Biochemist: A phenylalanine on one target helix sits amid a cluster of binder side chains. It belongs to a LysR-family transcriptional regulator from Methanopyri, and the binder is a 93-residue miniprotein.

Target sequence: MRLDVDVAIRVNGVLLTPEELELLLKLSEHGSMSKVAEEKGVTRSAVHKRIRNLEERLGCRLVESSPLGSYLTEHGRRIVIKYVNAKARLSRTETTVACSETVIEDVLAALGREHDVDVIVPPHEKMRRVEADVVVPDDPVIVFDRSDEAVGEPVVVRRTRLVRVGDGSGFVEVPGSAQRIYLTDLRNREEIRPKMRVSYYASALEAVRDGGMWTVVPEELAPEGDDPGPHYTVMALPLTRDGEDLLDVLEG

Starting binder: SAEEKFKKKYKNLKKFVQLAVADAGDAYESAANEIIEFYKLAADFLKNKITDEKKRKKLLKELIDLAKEHHKEYPKVITDEAYEKILEILEKV

The predicted pose of the binder on its target:
């Protein structure tokens, strides 16, 4: 469910609706009633009529027209500025941490119940491109690849290693995960072709439950796993200044 | 600028190589392959993002010199074979 906040403004006892305020804002942005009409799928005459109705109710001009275009008057500008400022104060953009499922518990514990932080868990493969204030990919290669986008140096969240789960010959791959690290030695000795690809380690664990397939997952997710691979480091990379402010809390 | 972004990548290459070696312990082959991937990503950046050939060749020389230093510093991980693979990658830039 997506929730949006709208603002109404009362000017000298006259209520201006969000729709009327947006009309004035769009006019100031375009400088043309025709362009506003086009954007809204109505006639220029309809736009003009709505503005005149508002002006009559307020008892003052909000828009002037000339051969050069349509402009807000000083009164119109003051209203639009107040509207824009009020919307900005009510619209809060939460700081977003996009983390791998490998460290979701670490991240949630570190951030607690902070009201201004959203935590999302994209599929591992999406970590290459996801937009967030902080990204915490499972694979260090993704952190290195994205490091030129960063506003600061990465920090260590956790060291871990992958363990083997399941019996059988069919490999369940989690693209974009640290499975690449585990598989390096095995691919030098034998061919491994994925029988199935899933977006999350949790899905891989579900897939191998009934036998015939195997996967590798972080040891924290499968205490019963065996044949541990080499350790690797899960790092947080700050993509914005707001994200950089969270790094001390995220560092393990 | 692309050059400033490459300087960040170069600095991080040193750091990430150190981390890969430290994390791997005795898993030398896994560490080597990870380091080869870091060099591949750095080389791809030079090839695709540094359009001035003169600047690209200068920065490439810095990568080649760094690869020599890493080969000397971590000979158990960056063996002659791994070093040769890194040089093959850099040659394509």
């Amino acid at each position: 469910m997506r929730l949006d906040v709208d603002v109404a403004i009362r000017v000298n006892g006259v209520l201006l609706t969000p729709e009327e305020l947006e009309l004035l804002l769009k006019l100031s942005e375009h400088g043309s009633m025709s362009k506003v009409a086009e954007e809204k799928g109505v006639t220029r005459s309809a736009v003009h009529k709505r503005i005149r109705n508002l002006e009559e109710r307020l008892g003052c001009r909000l828009v002037e027209s000339s051969p050069l275009g349509s402009y807000l008057t000083e009164h119109g500008r003051r209203i639009v500025i107040k509207y824009v400022n009020a919307k900005a104060r009510l619209s809060r953009t939460e700081t977003t941490v996009a983390c791998s499922e490998t460290v979701i518990e670490d991240v949630l514990a570190a951030l607690g119940r902070e009201h201004d932080v959203d935590v999302i868990v994209p599929p591992h493969e999406k970590m290459r491109r996801v937009e967030a204030d902080v990204v915490v990919p499972d694979d260090p290669v993704i952190v290195f690849d994205r490091s030129d986008e960063a506003v600061g140096e990465p920090v260590v969240v956790r060291r871990t290693r992958l363990v083997r789960v399941g019996d059988g010959s069919g490999f369940v791959e989690v693209p974009g995960s640290a499975q690449r690290i585990y598989l390096t030695d095995l691919r030098n000795r034998e061919e491994i072709r994925p029988k199935m690809r899933v977006s999350y380690y949790a899905s891989a664990l579900e897939a191998v439950r009934d036998g015939g397939m195997w996967t590798v997952v972080p040891e924290e997710l499968a205490p019963e796993g065996d044949d541990p691979g080499p350790h690797y480091t899960v790092m947080a990379l700050p993509l914005t200044r707001d994200g950089e402010d969270l790094l001390d809390v995220l560092e393990g | 600028s692309a050059e400033e972004k490459f300087k960040k990548k170069y600095k991080n290459l040193k750091k990430f190589v150190q981390l890969a070696v430290a994390d791997a312990g005795d898993a030398y082959e896994s560490a080597a392959n990870e380091i080869i991937e870091f060099y591949k990503l750095a080389a791809d950046f030079l090839k695709n993002k540094i359009t001035d050939e003169k600047k690209r060749k200068k920065l490439l020389k810095e990568l080649i010199d760094l690869a020599k230093e890493h080969h000397k510093e971590y000979p158990k991980v960056i063996t002659d074979e791994a070093y040769e693979k890194i040089l093959e990658i850099l040659e394509k830039v």

Structural biologist: That is the target's Phe144, contacted from binder helices 1 and 2. Every structure and outcome we discuss is computed, not measured.

Biochemist: Is Phe16→Tyr, in binder helix 1, a predicted upgrade over the starting design?

Structural biologist: No, a large downgrade. Tyrosine still touches the target's Val143, Phe144, Pro154 and Met235, but binder Lys15 and Asp23 lose hydrogen bonds to the target backbone. The added hydroxyl may fit poorly in this nonpolar pocket.

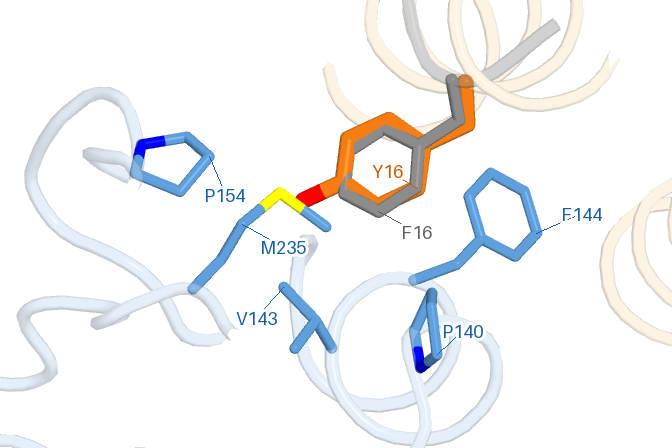
Phe16→Tyr beside target Val143, Phe144, Pro154 and Met235, with the old side chain gray, the new one orange and target residues blue. Dashes in these pictures mark polar contacts in a single prediction; the description keeps to bonds found in a majority of the models.

Biochemist: Is predicted binding gained or reduced with Phe16→Ile?

Structural biologist: Reduced. Isoleucine keeps the target's Phe144 and Met235 but misses Val143 and Pro154. A short, branched side chain probably fills the pocket less well than a flat ring.

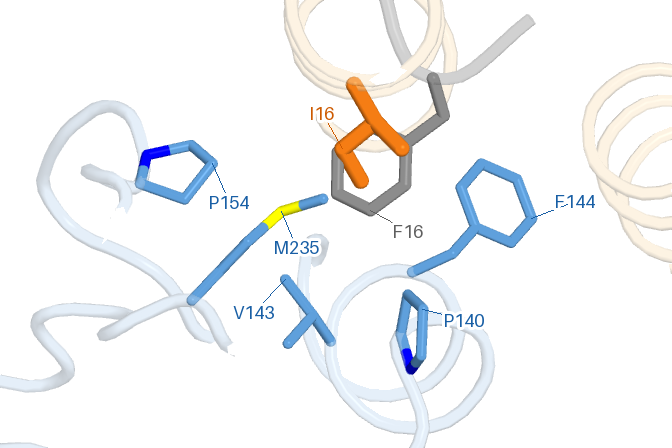
Phe16→Ile near target Val143, Phe144, Pro154 and Met235.

Biochemist: Would you expect Lys9→Gln, Leu13→Ile and Phe16→Tyr, all in helix 1, to loosen the hold?

Structural biologist: Yes, greatly, and no reliable binding mode is predicted. Glutamine cannot reproduce Lys9's salt bridge to target Asp148, and isoleucine reshapes a contact with target Phe144. Tyrosine is already costly alone, so the others' share is unknown.

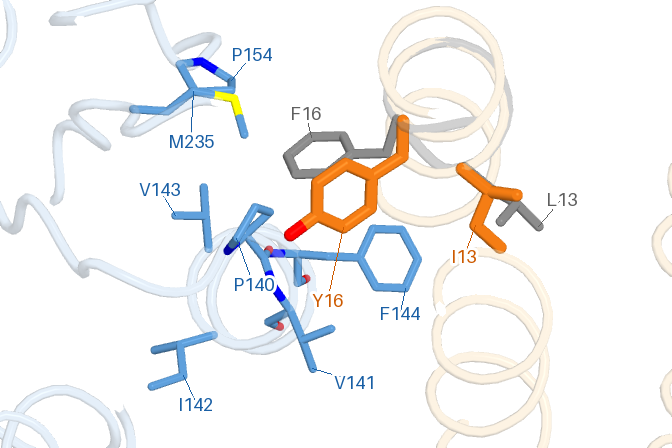
Phe16→Tyr and Leu13→Ile laid onto the earlier pose, near target Val143, Phe144 and Met235.

Biochemist: Should Asp23→Met, further along helix 1, be avoided?

Structural biologist: No, it boosts predicted binding and becomes the working design. Aspartate forms a salt bridge with target Arg159 and hydrogen bonds with Thr233, whereas methionine lies against both. Nonpolar contact may pay better here because a charged group is costly to strip of water.

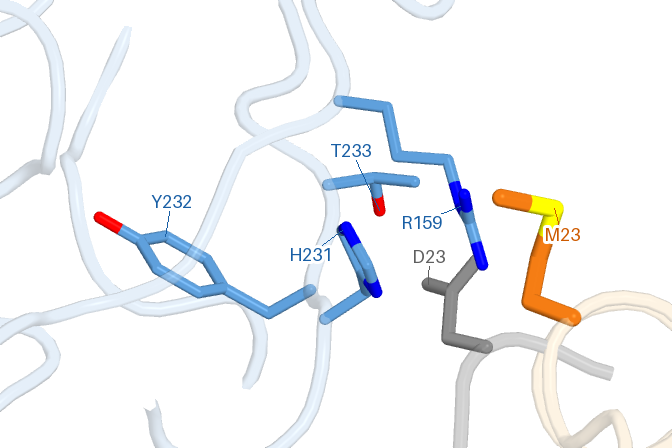
Asp23→Met with target Arg159, His231, Tyr232 and Thr233.

Biochemist: Do Asn12→His, Leu41→Ile and Lys58→Glu improve predicted recognition?

Structural biologist: Yes, recognition improves, and the working design takes all three. The contacts don't show why. His12 in helix 1 keeps the target's Phe144 and Ser147, Ile41 in helix 2 keeps Val141, Phe144 and Asp145, and position 58 in helix 3 has no lasting contact either way.

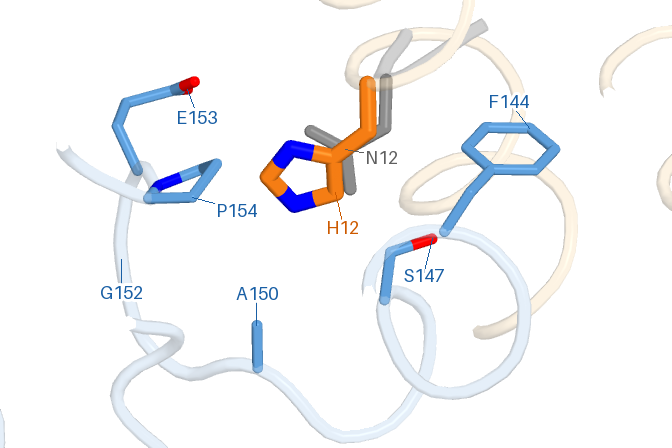
Asn12→His near target Phe144, Ser147 and Gly152.

Biochemist: With Lys5→Leu, Lys15→Leu and Leu19→Val in helix 1, is the modelled binder stronger or weaker than the working design?

Structural biologist: Much weaker. Leu5 still meets target Asp148, but Leu15 gives up lysine's salt bridge to Glu153 and hydrogen bond to the Pro154 backbone. Val19 falls short of target Met235. The lost polar links are plausible culprits, though not isolated.

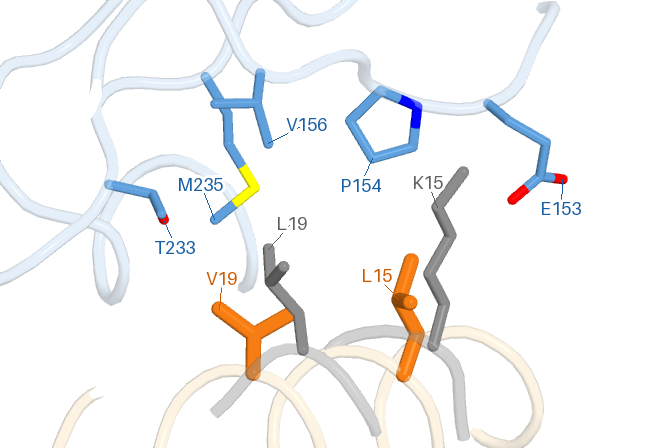
Leu19→Val and Lys15→Leu near target Glu153, Pro154, Thr233 and Met235.

Biochemist: Are Lys11→His, Leu13→Trp and Phe16→Tyr a predicted upgrade?

Structural biologist: No, a steep downgrade, with no trustworthy placement on the target. Lys11's salt bridge to target Glu153 is at stake, tryptophan may crowd target Phe144, and the unfavorable tyrosine is back.

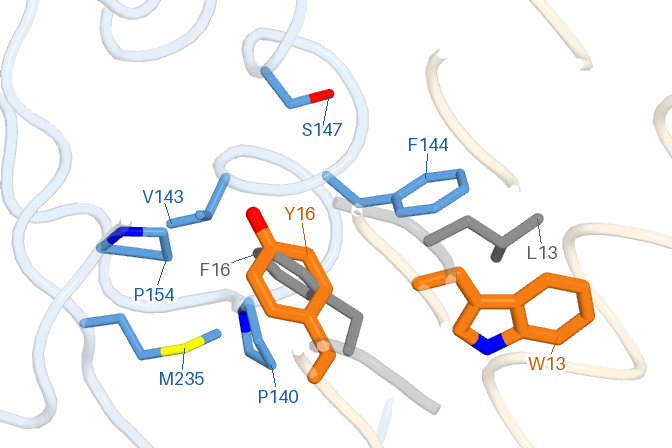
Phe16→Tyr and Leu13→Trp near target Val143, Phe144 and Ser147.

Biochemist: Is computed binding gained or reduced with Phe16→Met, Ile41→Val and Ala42→Leu?

Structural biologist: Sharply reduced. Met16 loses the target's Pro154, and the smaller Val41 loses Val141 and Asp145. Leu42 touches target Phe144 as alanine does, but with more bulk. Together they probably disturb the fit around that ring.

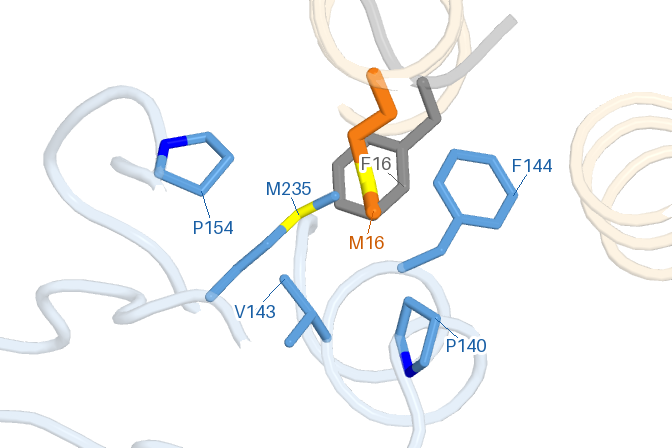
Phe16→Met with target Val143, Phe144, Pro154 and Met235.

Biochemist: Would you expect His12→Asn, Phe16→Leu and Phe38→Lys to loosen the hold?

Structural biologist: Yes, severely, leaving the predicted arrangement uncertain. All three remove rings that touch target Phe144. Lysine also brings a charge to where Phe38, in helix 2, meets the target's nonpolar Pro140 and Val141. Any of them could contribute.

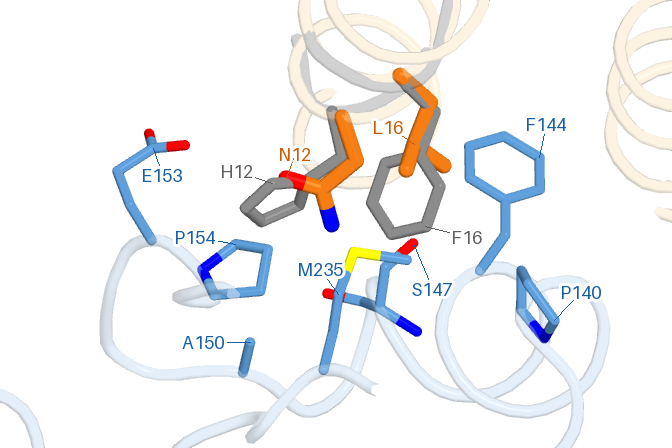
His12→Asn and Phe16→Leu overlaid on the earlier pose, near target Phe144, Ser147 and Met235.

Biochemist: Should Lys5→Arg, Leu19→Ala and Phe38→Leu be avoided?

Structural biologist: Not necessarily. They are about neutral in the predictions, so the working design stays. Arg5 adds a salt bridge to target Asp148, Ala19 loses Met235, and Leu38 keeps Phe144 without Pro140 or Val141. The gain may offset the losses, or each may matter little.

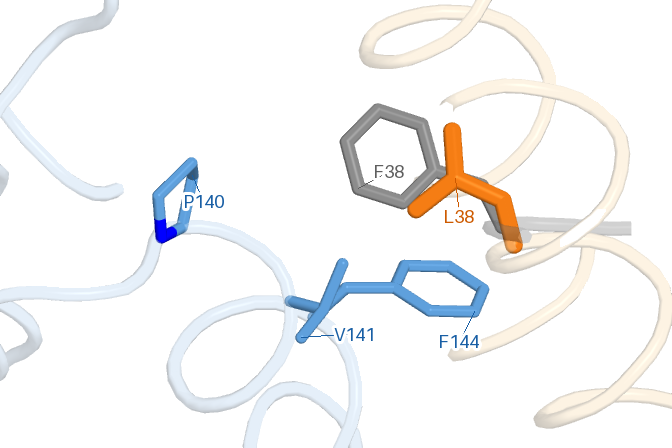
Phe38→Leu beside target Pro140, Val141 and Phe144.

Biochemist: Do Lys5→Glu, Leu13→His and Leu19→Arg improve modelled recognition?

Structural biologist: No, it worsens greatly, and no dependable complex emerges. Glutamate could repel target Asp148, while the other two put polar groups where leucines meet target Phe144 and Met235. Their effects can't be separated.

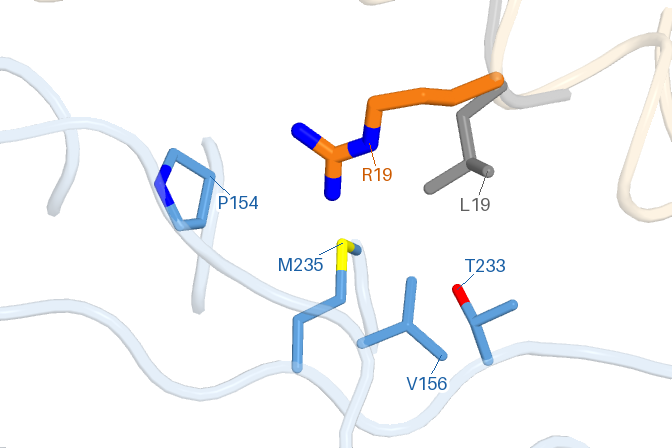
Leu19→Arg superimposed on the earlier pose, near target Val156, Thr233 and Met235.

Biochemist: Is the Ile41→Leu variant predicted to be stronger or weaker?

Structural biologist: Far weaker. Leucine keeps the target's Phe144 but loses Val141 and Asp145, and binder Asn33 leaves target Thr184. This lone reversal suggests isoleucine contributes to the earlier three-mutation gain, perhaps because its shape seats helix 2 better.

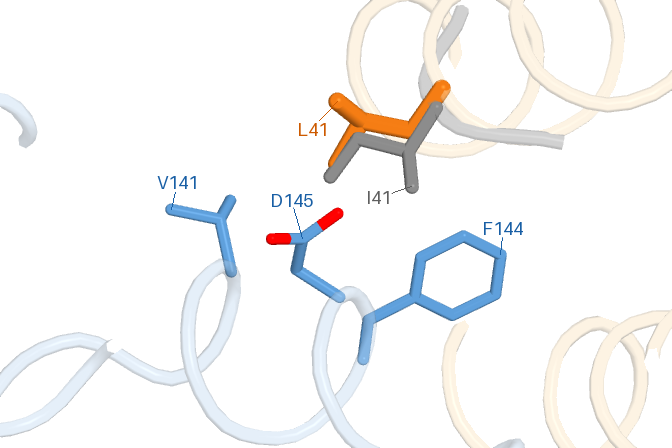
Ile41→Leu with target Val141, Phe144 and Asp145.

Biochemist: Are Phe16→His, Ala27→His and Glu37→Leu a predicted upgrade?

Structural biologist: Yes, an upgrade, and all three enter the working design. His16 keeps a flat ring against the target's Val143, Phe144 and Met235, though not Pro154. In the loop, where alanine only grazes target Pro230, His27 rests against it and hydrogen bonds to Asp185. Leu37 in helix 2 makes a nonpolar contact with target Val141, which glutamate hardly reaches.

No single mutation can take the credit. Binder Ile41 also loses target Val141 and Asp145 here, so those contacts alone don't explain its advantage.

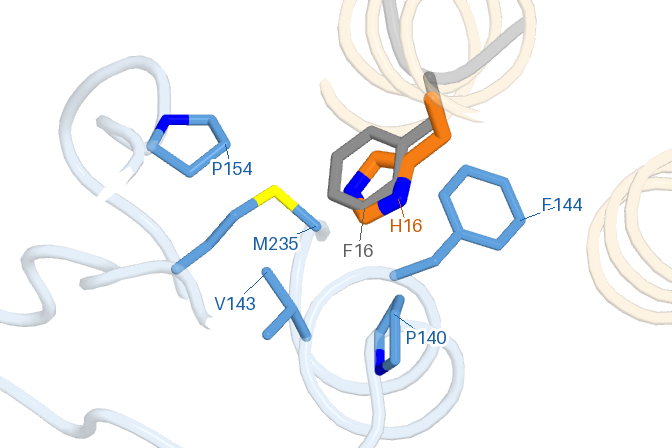
Phe16→His near target Val143, Phe144, Pro154 and Met235.

Biochemist: Is predicted binding gained or reduced with Lys9→Arg, Leu13→Glu and Phe45→Leu?

Structural biologist: Heavily reduced, with no convincing docked position. Arginine keeps the charge but may not reproduce Lys9's hydrogen bonds to target Ser147 and the Phe144 and Asp145 backbone. Glutamate puts a charge beside target Phe144, and Leu45 removes a helix 2 ring that touches target Asp148.

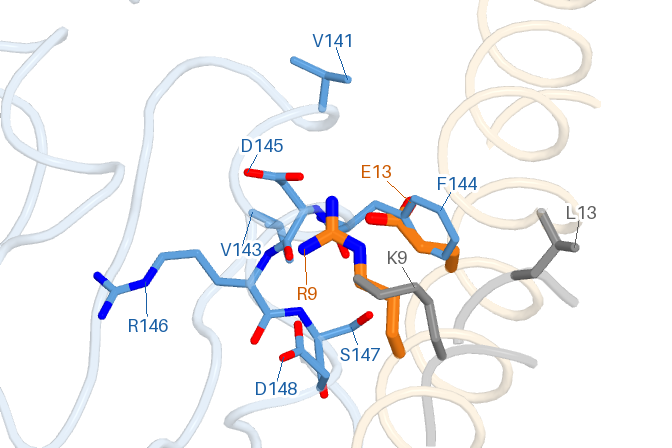
Lys9→Arg and Leu13→Glu placed on the earlier pose, near target Phe144, Asp145 and Asp148.

Biochemist: Would you expect Lys9→Arg, Leu13→Phe and Ile41→His to loosen the hold?

Structural biologist: Yes, drastically, and again the prediction can't place the binder with confidence. All three positions touch target Phe144, so larger side chains may overcrowd it, though none is changed alone here.

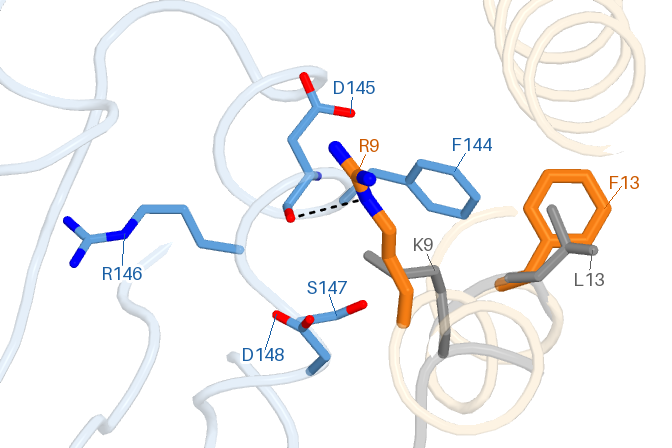
Lys9→Arg and Leu13→Phe near target Phe144, Asp145, Ser147 and Asp148.

Biochemist: Which design comes out best overall?

Structural biologist: The one carrying Asn12→His, Phe16→His, Asp23→Met, Ala27→His, Glu37→Leu, Leu41→Ile and Lys58→Glu. It is predicted to bind far better than the start, with a confidently modelled interface.

Its sequence: SAEEKFKKKYKHLKKHVQLAVAMAGDHYESAANEIILFYKIAADFLKNKITDEKKRKELLKELIDLAKEHHKEYPKVITDEAYEKILEILEKV

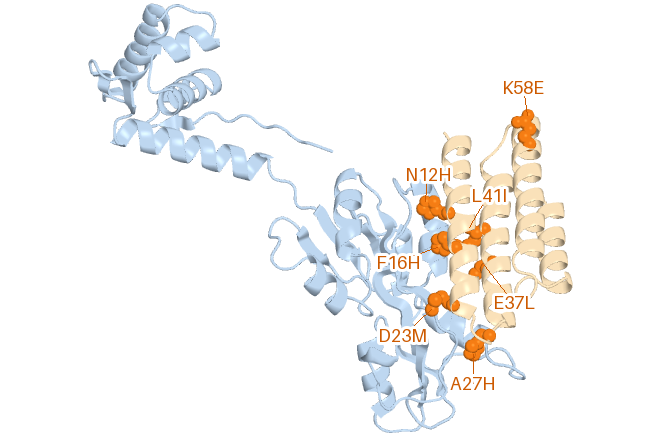
The final complex, with the target pale blue, the binder pale orange and side chains that differ from the start as orange spheres.

Biochemist: So what does this target want from a binder?

Structural biologist: The predictions favor a close fit around target Phe144, built from binder His12, Leu13, a phenylalanine or histidine ring at 16, a nonpolar residue at 38 and isoleucine at 41. Around that, they favor binder lysines at 9, 11 and 15, facing the target's Asp148, Glu153 and nearby backbone. Further along, methionine beats aspartate at 23, while His27 and Leu37 have support only as part of a group.

They disfavor tyrosine or isoleucine at 16 and a return to leucine at 41. Every variant replacing Leu13 or Lys9 also loses its reliable pose, although always alongside other mutations, so the predictions favor leaving both in place.